The target is the ribosome-associated translation inhibitor RaiA from a Gemmatimonadota bacterium.

Target sequence: MRVQFAARRCSVPDSIRERAEELVGALSRFDGRMSSADVVFEEDKRVQKVEVILHIDGASPVVASAEDGEFRVALDRVVDRAARMLRRARSRASDHKAPSVSSRGDLPE

Starting nanobody sequence: QVQLQESGGGLVQAGGSLRLSCAASGNTSSSSAMGWYRQAPGKEREFVAAILPSGNTYYADSVKGRFTISRDNAKNTVYLQMNSLKPEDTAVYYCASLNDDYWGQGTQVTVSS

In silico complex, binder last:
Amino acid sequence: MRVQFAARRCSVPDSIRERAEELVGALSRFDGRMSSADVVFEEDKRVQKVEVILHIDGASPVVASAEDGEFRVALDRVVDRAARMLRRARSRASDHKAPSVSSRGDLPE
Amino acid sequence: QVQLQESGGGLVQAGGSLRLSCAASGNTSSSSAMGWYRQAPGKEREFVAAILPSGNTYYADSVKGRFTISRDNAKNTVYLQMNSLKPEDTAVYYCASLNDDYWGQGTQVTVSS
């Protein structure tokens, strides 16, 4: 999976970029159709923001963001959110987990 | 808690335009990625567009060049400008706060040929 980075109004240390490539790259384990990801780092005053878009062939992208006073914390949080979203989407699509309720895996709780 | 209220749906002829609005209330949603999804009868809900806190935008291939998502942070409102509408765009359109997984109740868009 290809991971693309951008930084807006900030510089991102190499250690944070390497961590992002590792953690975001590992998200492809949740869906083999995942072709690429965009990771955007932004600083607004003292707030560090990280945005992640996961492109999945034949499906809706996963879009998540998080913020913190440190990029590492924001990055870890956004990856956790994206992973949770991917697990929920996979669970709804599972051939063993077809809940027969009137709604077909509507909004997560 | 974020509450989302869509408006601006209606009946329009093919080739026409509509502008959907999504007003957020409660806690601010300005730090969340916001999106528009749609669901036609008998079909699964599909992605239409998203706008991130950075201002970056993403679109489904079926709407690129015709739809534009935007945000007015002062009004805590997200918009979807829909141009060159086609009958295939007929659906209930939902606004969503993606970080917190909150959804509006939807607004009907009907495009007649």

All structures and binding outcomes here are computed predictions, not measurements.

## Asn99 to Thr

Does binding get better or worse when the binder's Asn99 is mutated to Thr?

Prediction: Worse, most likely. In the starting design, this CDR3 residue rests against the target's Ser65 and hydrogen bonds to its backbone and side chain. The mutant has no reliable pose, perhaps because the shorter, branched Thr cannot reach the same partners.

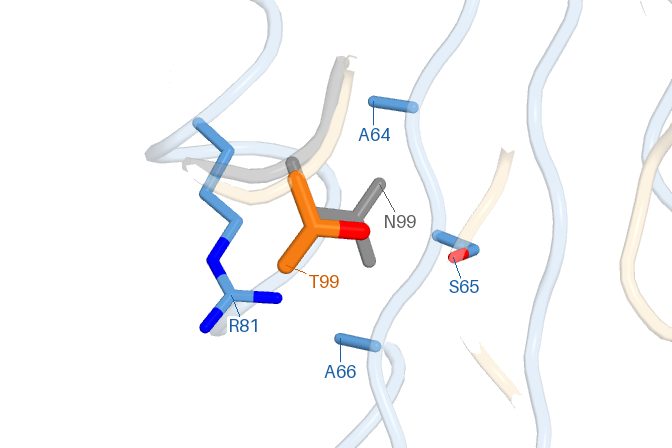
Asn99 to Thr, overlaid on the earlier pose near target Ala64, Ser65 and Arg81, with the old side chain gray, the new one orange and target residues blue. Throughout, dashed lines are the polar contacts of just the one model drawn; the text counts only contacts that most of the models share.

## Asn99 to Phe

How does the Asn99 to Phe mutant compare with the running best, still the starting design?

Prediction: It probably underperforms. No convincing complex emerges. The Phe side chain cannot hydrogen bond, so losing the polar link to target Ser65 is a plausible cost.

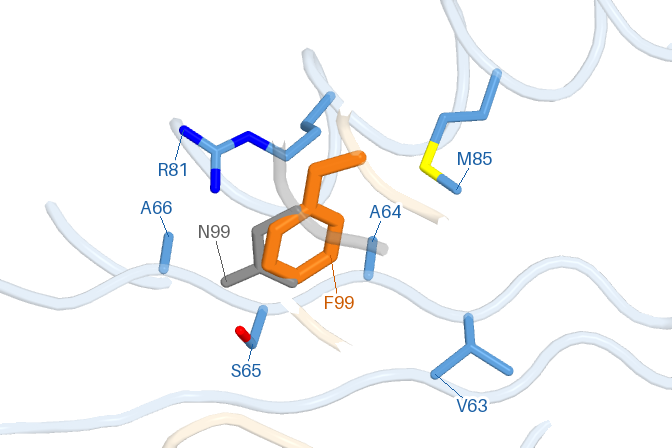
Asn99 to Phe beside target Ala64, Ser65, Arg81 and Met85.

## Asn99 to Tyr

Does Asn99 to Tyr strengthen or weaken the complex?

Prediction: It strengthens it greatly. Tyr keeps the hydrogen bonds to target Ser65 while packing against Ala64 on the strand and Arg81 and Met85 on the helix. Combining a broad ring with a polar group seems to suit this site.

The pose also shifts. Binder Asn56 and Tyr58 gain hydrogen bonds to target Glu51, and Tyr58 meets target Val63 as binder Ala50 leaves it. Binder Ser31 loses its bonds to target Ser65 and Glu67. This mutant becomes the running best.

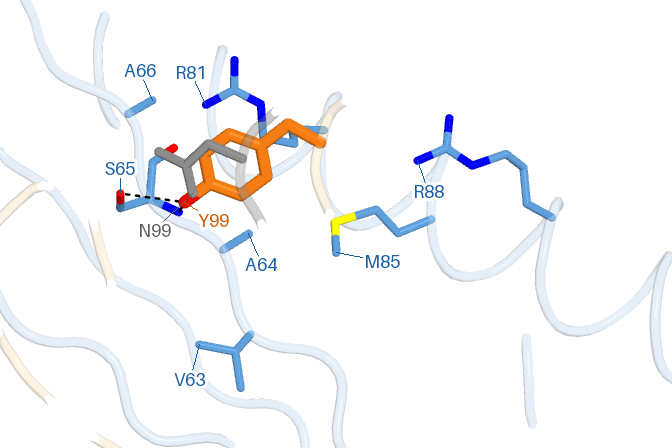
Asn99 to Tyr among target Ala64, Ser65, Arg81 and Met85.

## Tyr99 to Phe and Tyr102 to Phe

Is binding better or worse with both Tyr99 to Phe and Tyr102 to Phe in CDR3?

Prediction: Much worse, most likely. Both rings lose their hydroxyl, and the binder's placement becomes uncertain. Tyr99 bonds to target Ser65, whereas Tyr102 has no consistent target contact. Given the earlier Phe99 result, position 99 is the likelier cause.

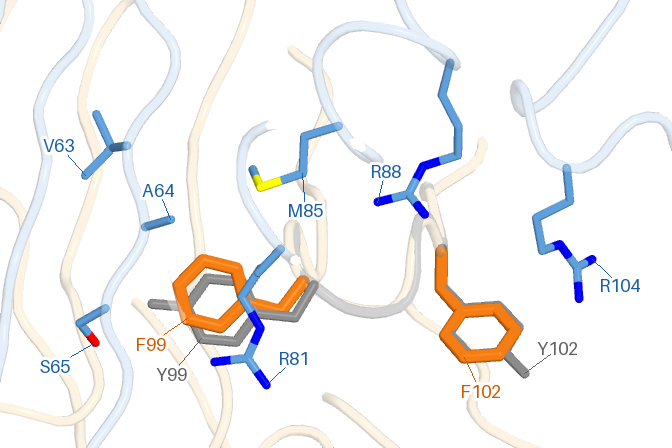
Tyr99 to Phe and Tyr102 to Phe, overlaid on the earlier pose near target Ser65, Met85, Arg88 and Arg104.

## Tyr99 to Trp

How does Tyr99 to Trp fare against the running best?

Prediction: It probably does better. Trp still lies against target Ala64, Arg81 and Met85. It packs against Ser65 instead of bonding to it, and finds a hydrogen bond to the backbone of target Val63. Its own backbone bonds to target Arg88. The indole may work well because it offers a larger surface while retaining a hydrogen bond donor. Trp99 is carried forward.

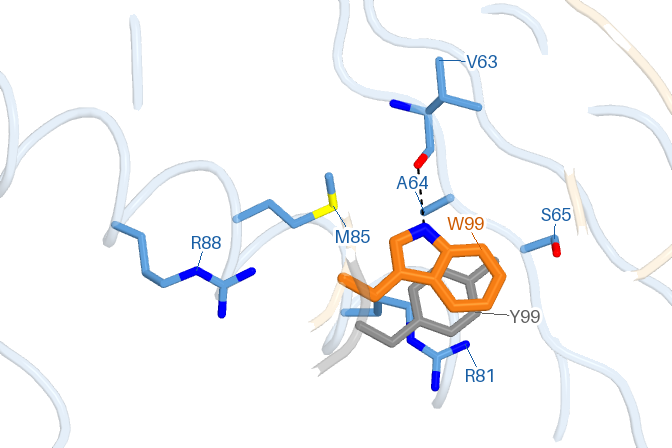
Tyr99 to Trp with target Val63, Ala64, Ser65, Arg81, Met85 and Arg88.

## Pro53 to Glu

Does Pro53 to Glu, in CDR2, make the complex stronger or weaker?

Prediction: Far weaker. Pro53 only grazes target Ser65. The mutant adopts a different pose, with Glu53 close to the target's Asp76. Repulsion between these negative charges may contribute, as may the loss of proline's restraint on the loop.

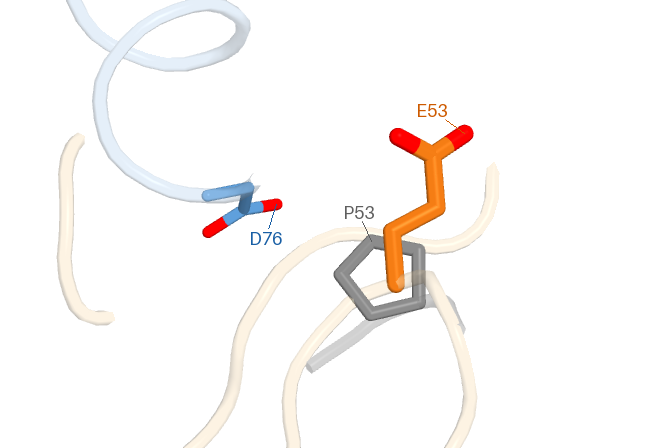
Pro53 to Glu near target Asp76, with the old binder overlaid on the new pose.

## Trp99 to Leu

Does binding improve or decline with Trp99 to Leu?

Prediction: It most likely declines sharply. The mutant settles into no dependable pose. Leu is hydrophobic, but it lacks both the broad ring that spans target Ala64, Ser65, Arg81 and Met85 and a side-chain donor for the Val63 backbone. Greasiness alone appears insufficient.

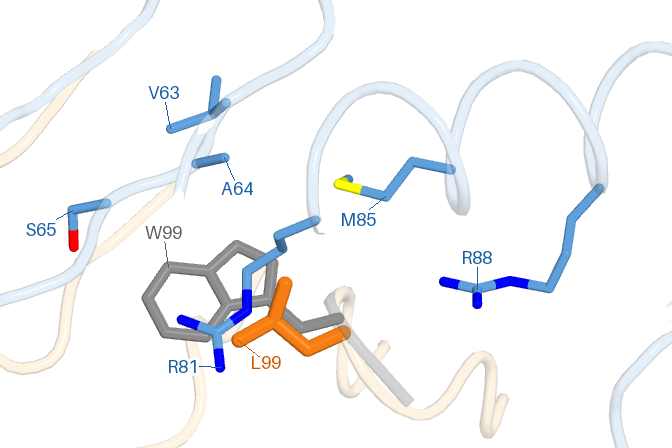
Trp99 to Leu, overlaid on the earlier pose near target Val63, Ala64, Arg81 and Met85.

## Asn56 to Gln

How does Asn56 to Gln, in CDR2, measure up to the running best?

Prediction: It probably falls short. Asn56 hydrogen bonds to target Glu51. Gln, one carbon longer, bonds to target Arg8 instead, and the pose shifts. The shorter amide may simply be better placed for Glu51.

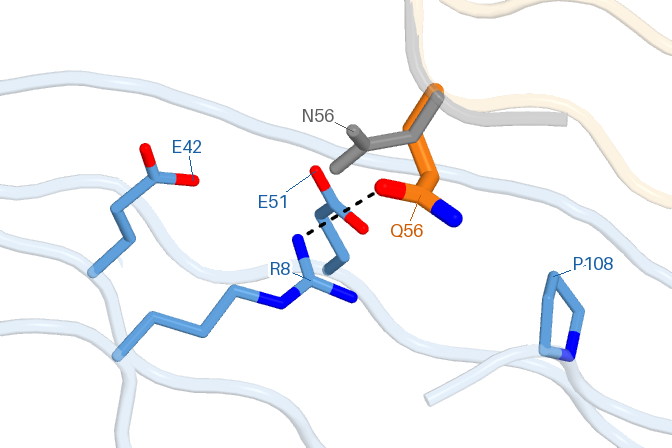
Asn56 to Gln near target Arg8, Glu42 and Glu51.

## Ala33 to Lys

Does Ala33 to Lys, in CDR1, tighten or loosen the complex?

Prediction: It loosens it considerably. Ala33 makes no lasting contact with the target, and the mutant cannot be placed reliably, so contacts do not explain the drop. There may be too little room for a long, charged side chain.

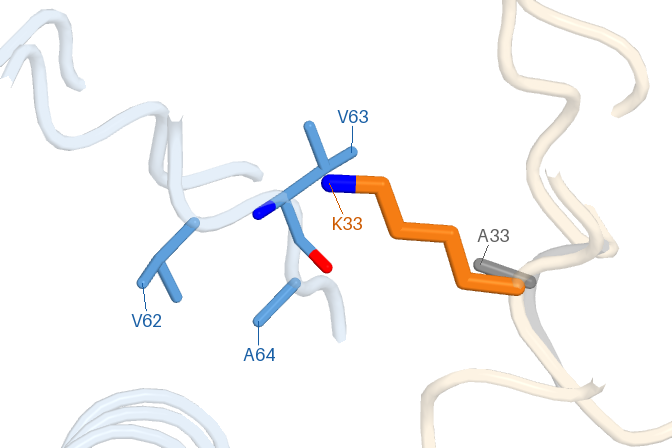
Ala33 to Lys, overlaid on the earlier pose near target Val62, Val63 and Ala64.

## Tyr58 to Ile

Is binding better or worse with Tyr58 to Ile in CDR2?

Prediction: Better, most likely. Tyr58 hydrogen bonds to target Glu51 and packs against Ile53 and Val63. Ile gives up the bond and keeps the packing. The contacts alone do not explain the gain, though a compact aliphatic side chain may fit this hydrophobic patch more snugly. Ile58 joins the running best.

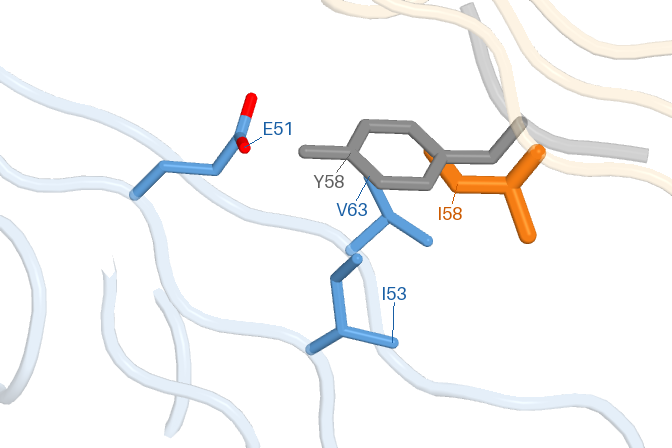
Tyr58 to Ile beside target Glu51, Ile53 and Val63.

## Leu98 to Arg

How does Leu98 to Arg, in CDR3, compare with the running best?

Prediction: It probably does far worse. The backbone of Leu98 hydrogen bonds to target Arg88, while the mutant has no clear binding pose. Another positive charge may be unwelcome beside the target's arginine-rich helix.

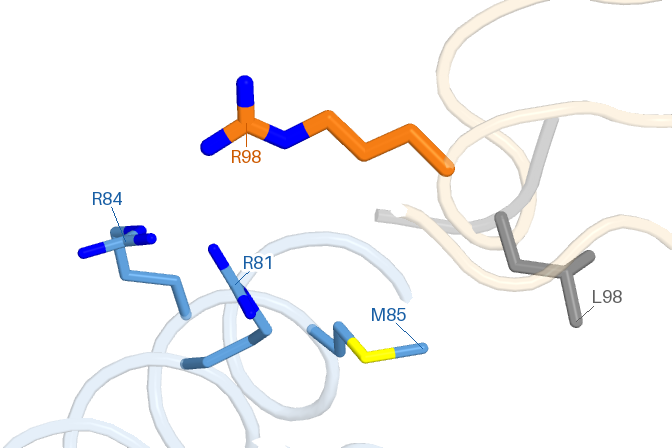
Leu98 to Arg, overlaid on the earlier pose near target Arg81, Arg84 and Met85.

## Ala33 to Pro and Leu98 to Val

Do Ala33 to Pro and Leu98 to Val together strengthen or weaken the complex?

Prediction: They weaken it greatly. In the running best, Ala33 brushes target Val63 and the Leu98 backbone bonds to target Arg88. The mutant yields no trustworthy pose. Pro and the branched Val both restrict backbone shape, so either could distort its loop, but their effects cannot be separated.

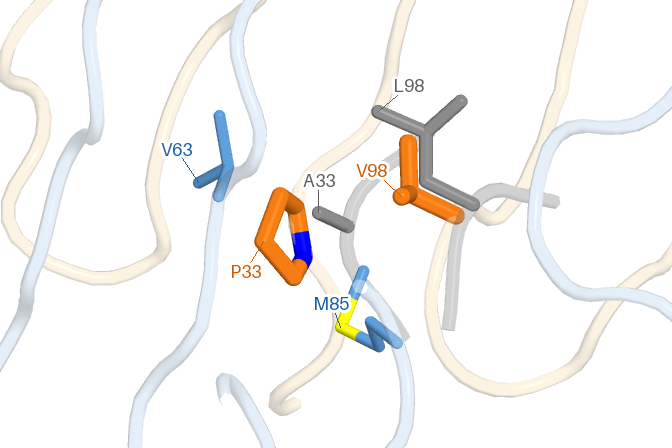
Ala33 to Pro and Leu98 to Val with target Val63 and Met85.

## Ser54 to Asn

Does binding get better or worse with Ser54 to Asn in CDR2?

Prediction: Much worse, most likely. Ser54 makes only light contact with target Glu51. Asn forms a hydrogen bond to target Glu42, and the pose shifts. That bond does not explain the loss, but accommodating the larger side chain may compromise the fit elsewhere.

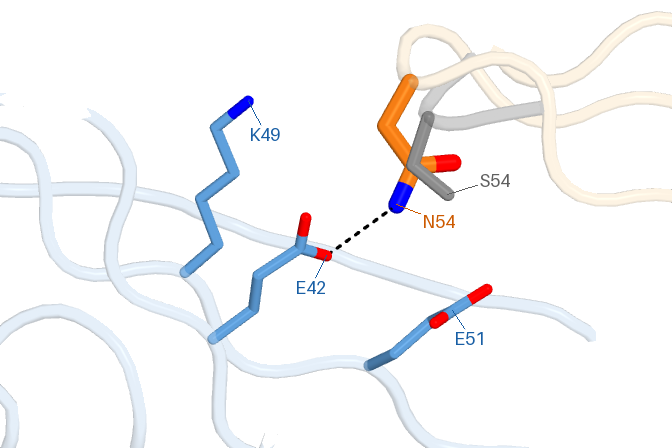
Ser54 to Asn near target Glu42, Lys49 and Glu51.

## Leu52 to Gln and Ile58 to Leu

How does the CDR2 pair Leu52 to Gln and Ile58 to Leu fare against the running best?

Prediction: It probably comes out ahead. Gln52 preserves the packing against target Glu51 and Val63 and adds hydrogen bonds to Ser65 and the Ala64 backbone. Leu58 stays on target Ile53 but trades Val63 for Pro61, and binder Ala50 regains contact with target Val63. The new bonds are an appealing explanation, although neither mutation is tested alone. Both are carried forward.

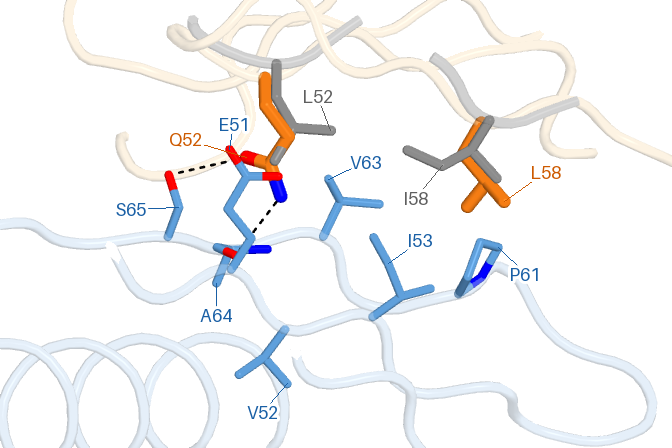
Leu52 to Gln and Ile58 to Leu with target Glu51, Ile53, Pro61, Val63, Ala64 and Ser65.

## Gln52 to Leu and Asn56 to Tyr

Is the complex stronger or weaker with Gln52 to Leu and Asn56 to Tyr?

Prediction: Far weaker. No reliable pose is found. Leu cannot reproduce the bonds from Gln52 to target Ala64 and Ser65, and bulky Tyr replaces an Asn that now bonds to target Arg8 and Glu51. Either change, or both, could be responsible.

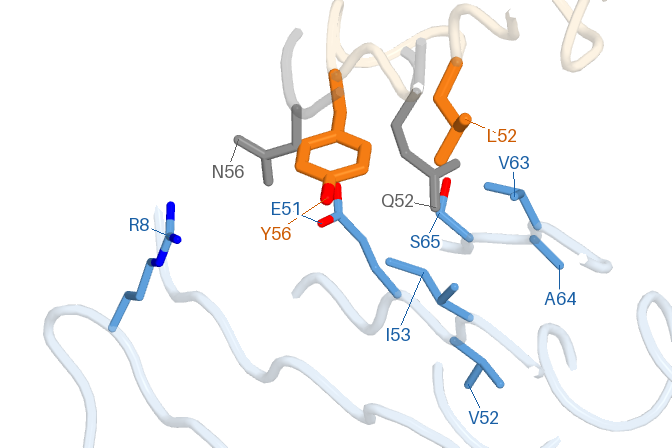
Gln52 to Leu and Asn56 to Tyr near target Arg8, Glu51, Ala64 and Ser65.

## Ser54 to Ala and Leu98 to Phe

Does binding improve or worsen with Ser54 to Ala and Leu98 to Phe?

Prediction: It most likely worsens a great deal. In the running best, Ser54 hydrogen bonds to target Glu51, and Leu98 skims target Val63, Met85 and Arg88. Ala removes the hydroxyl, and Phe may crowd the interface. With the mutant's pose uncertain, neither can be singled out.

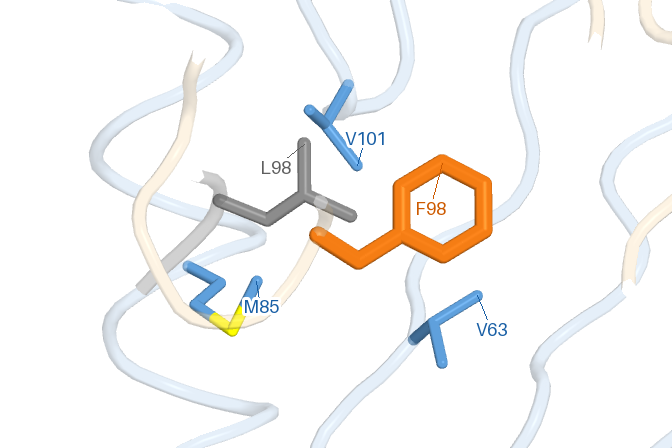
Leu98 to Phe near target Val63, Met85 and Val101.

## What this target wants

The overall best design carries Leu52 to Gln, Tyr58 to Leu and Asn99 to Trp. Its interface is modeled with confidence, and it is predicted to bind far better than the starting nanobody.

Final sequence: QVQLQESGGGLVQAGGSLRLSCAASGNTSSSSAMGWYRQAPGKEREFVAAIQPSGNTLYADSVKGRFTISRDNAKNTVYLQMNSLKPEDTAVYYCASLWDDYWGQGTQVTVSS

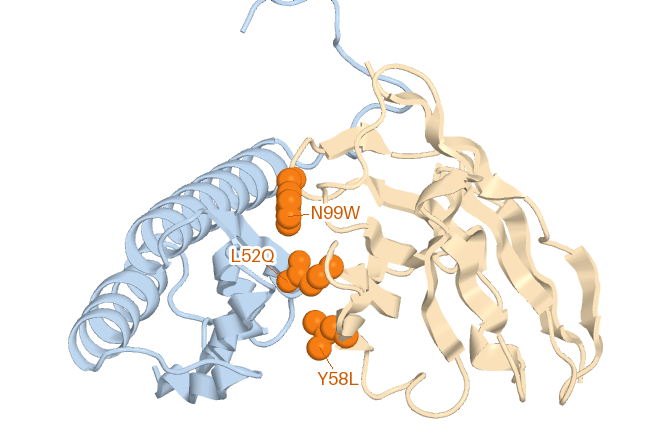
The whole final complex, with the target pale blue, the binder pale orange and side chains that differ from the start as orange spheres.

The predictions favor a large aromatic side chain that can also hydrogen bond at binder position 99, bridging the target's Val63 to Ser65 strand and its helix at Arg81 and Met85. Trp does best, followed by Tyr, while Phe, Leu and Thr fare poorly. Nearby, binder Asp101 forms a salt bridge with target Arg88, and framework Phe47 rests on target Ser60 and Pro61, though neither binder position is varied.

In CDR2, the predictions favor an aliphatic residue, Ile or Leu, at position 58 against target Ile53. The best design pairs Leu58 with Gln52, which both packs and hydrogen bonds along the target's strands. It also keeps the small, polar Ser54 and Asn56 facing target Glu51, with Asn56 reaching target Arg8 as well.

The models argue against lengthening the side chains at binder positions 54 and 56, and against introducing Lys33, Glu53 or Arg98. Ala33, Pro53 and Leu98 are best left as they are on this evidence: even a residue that makes little contact can be costly to replace.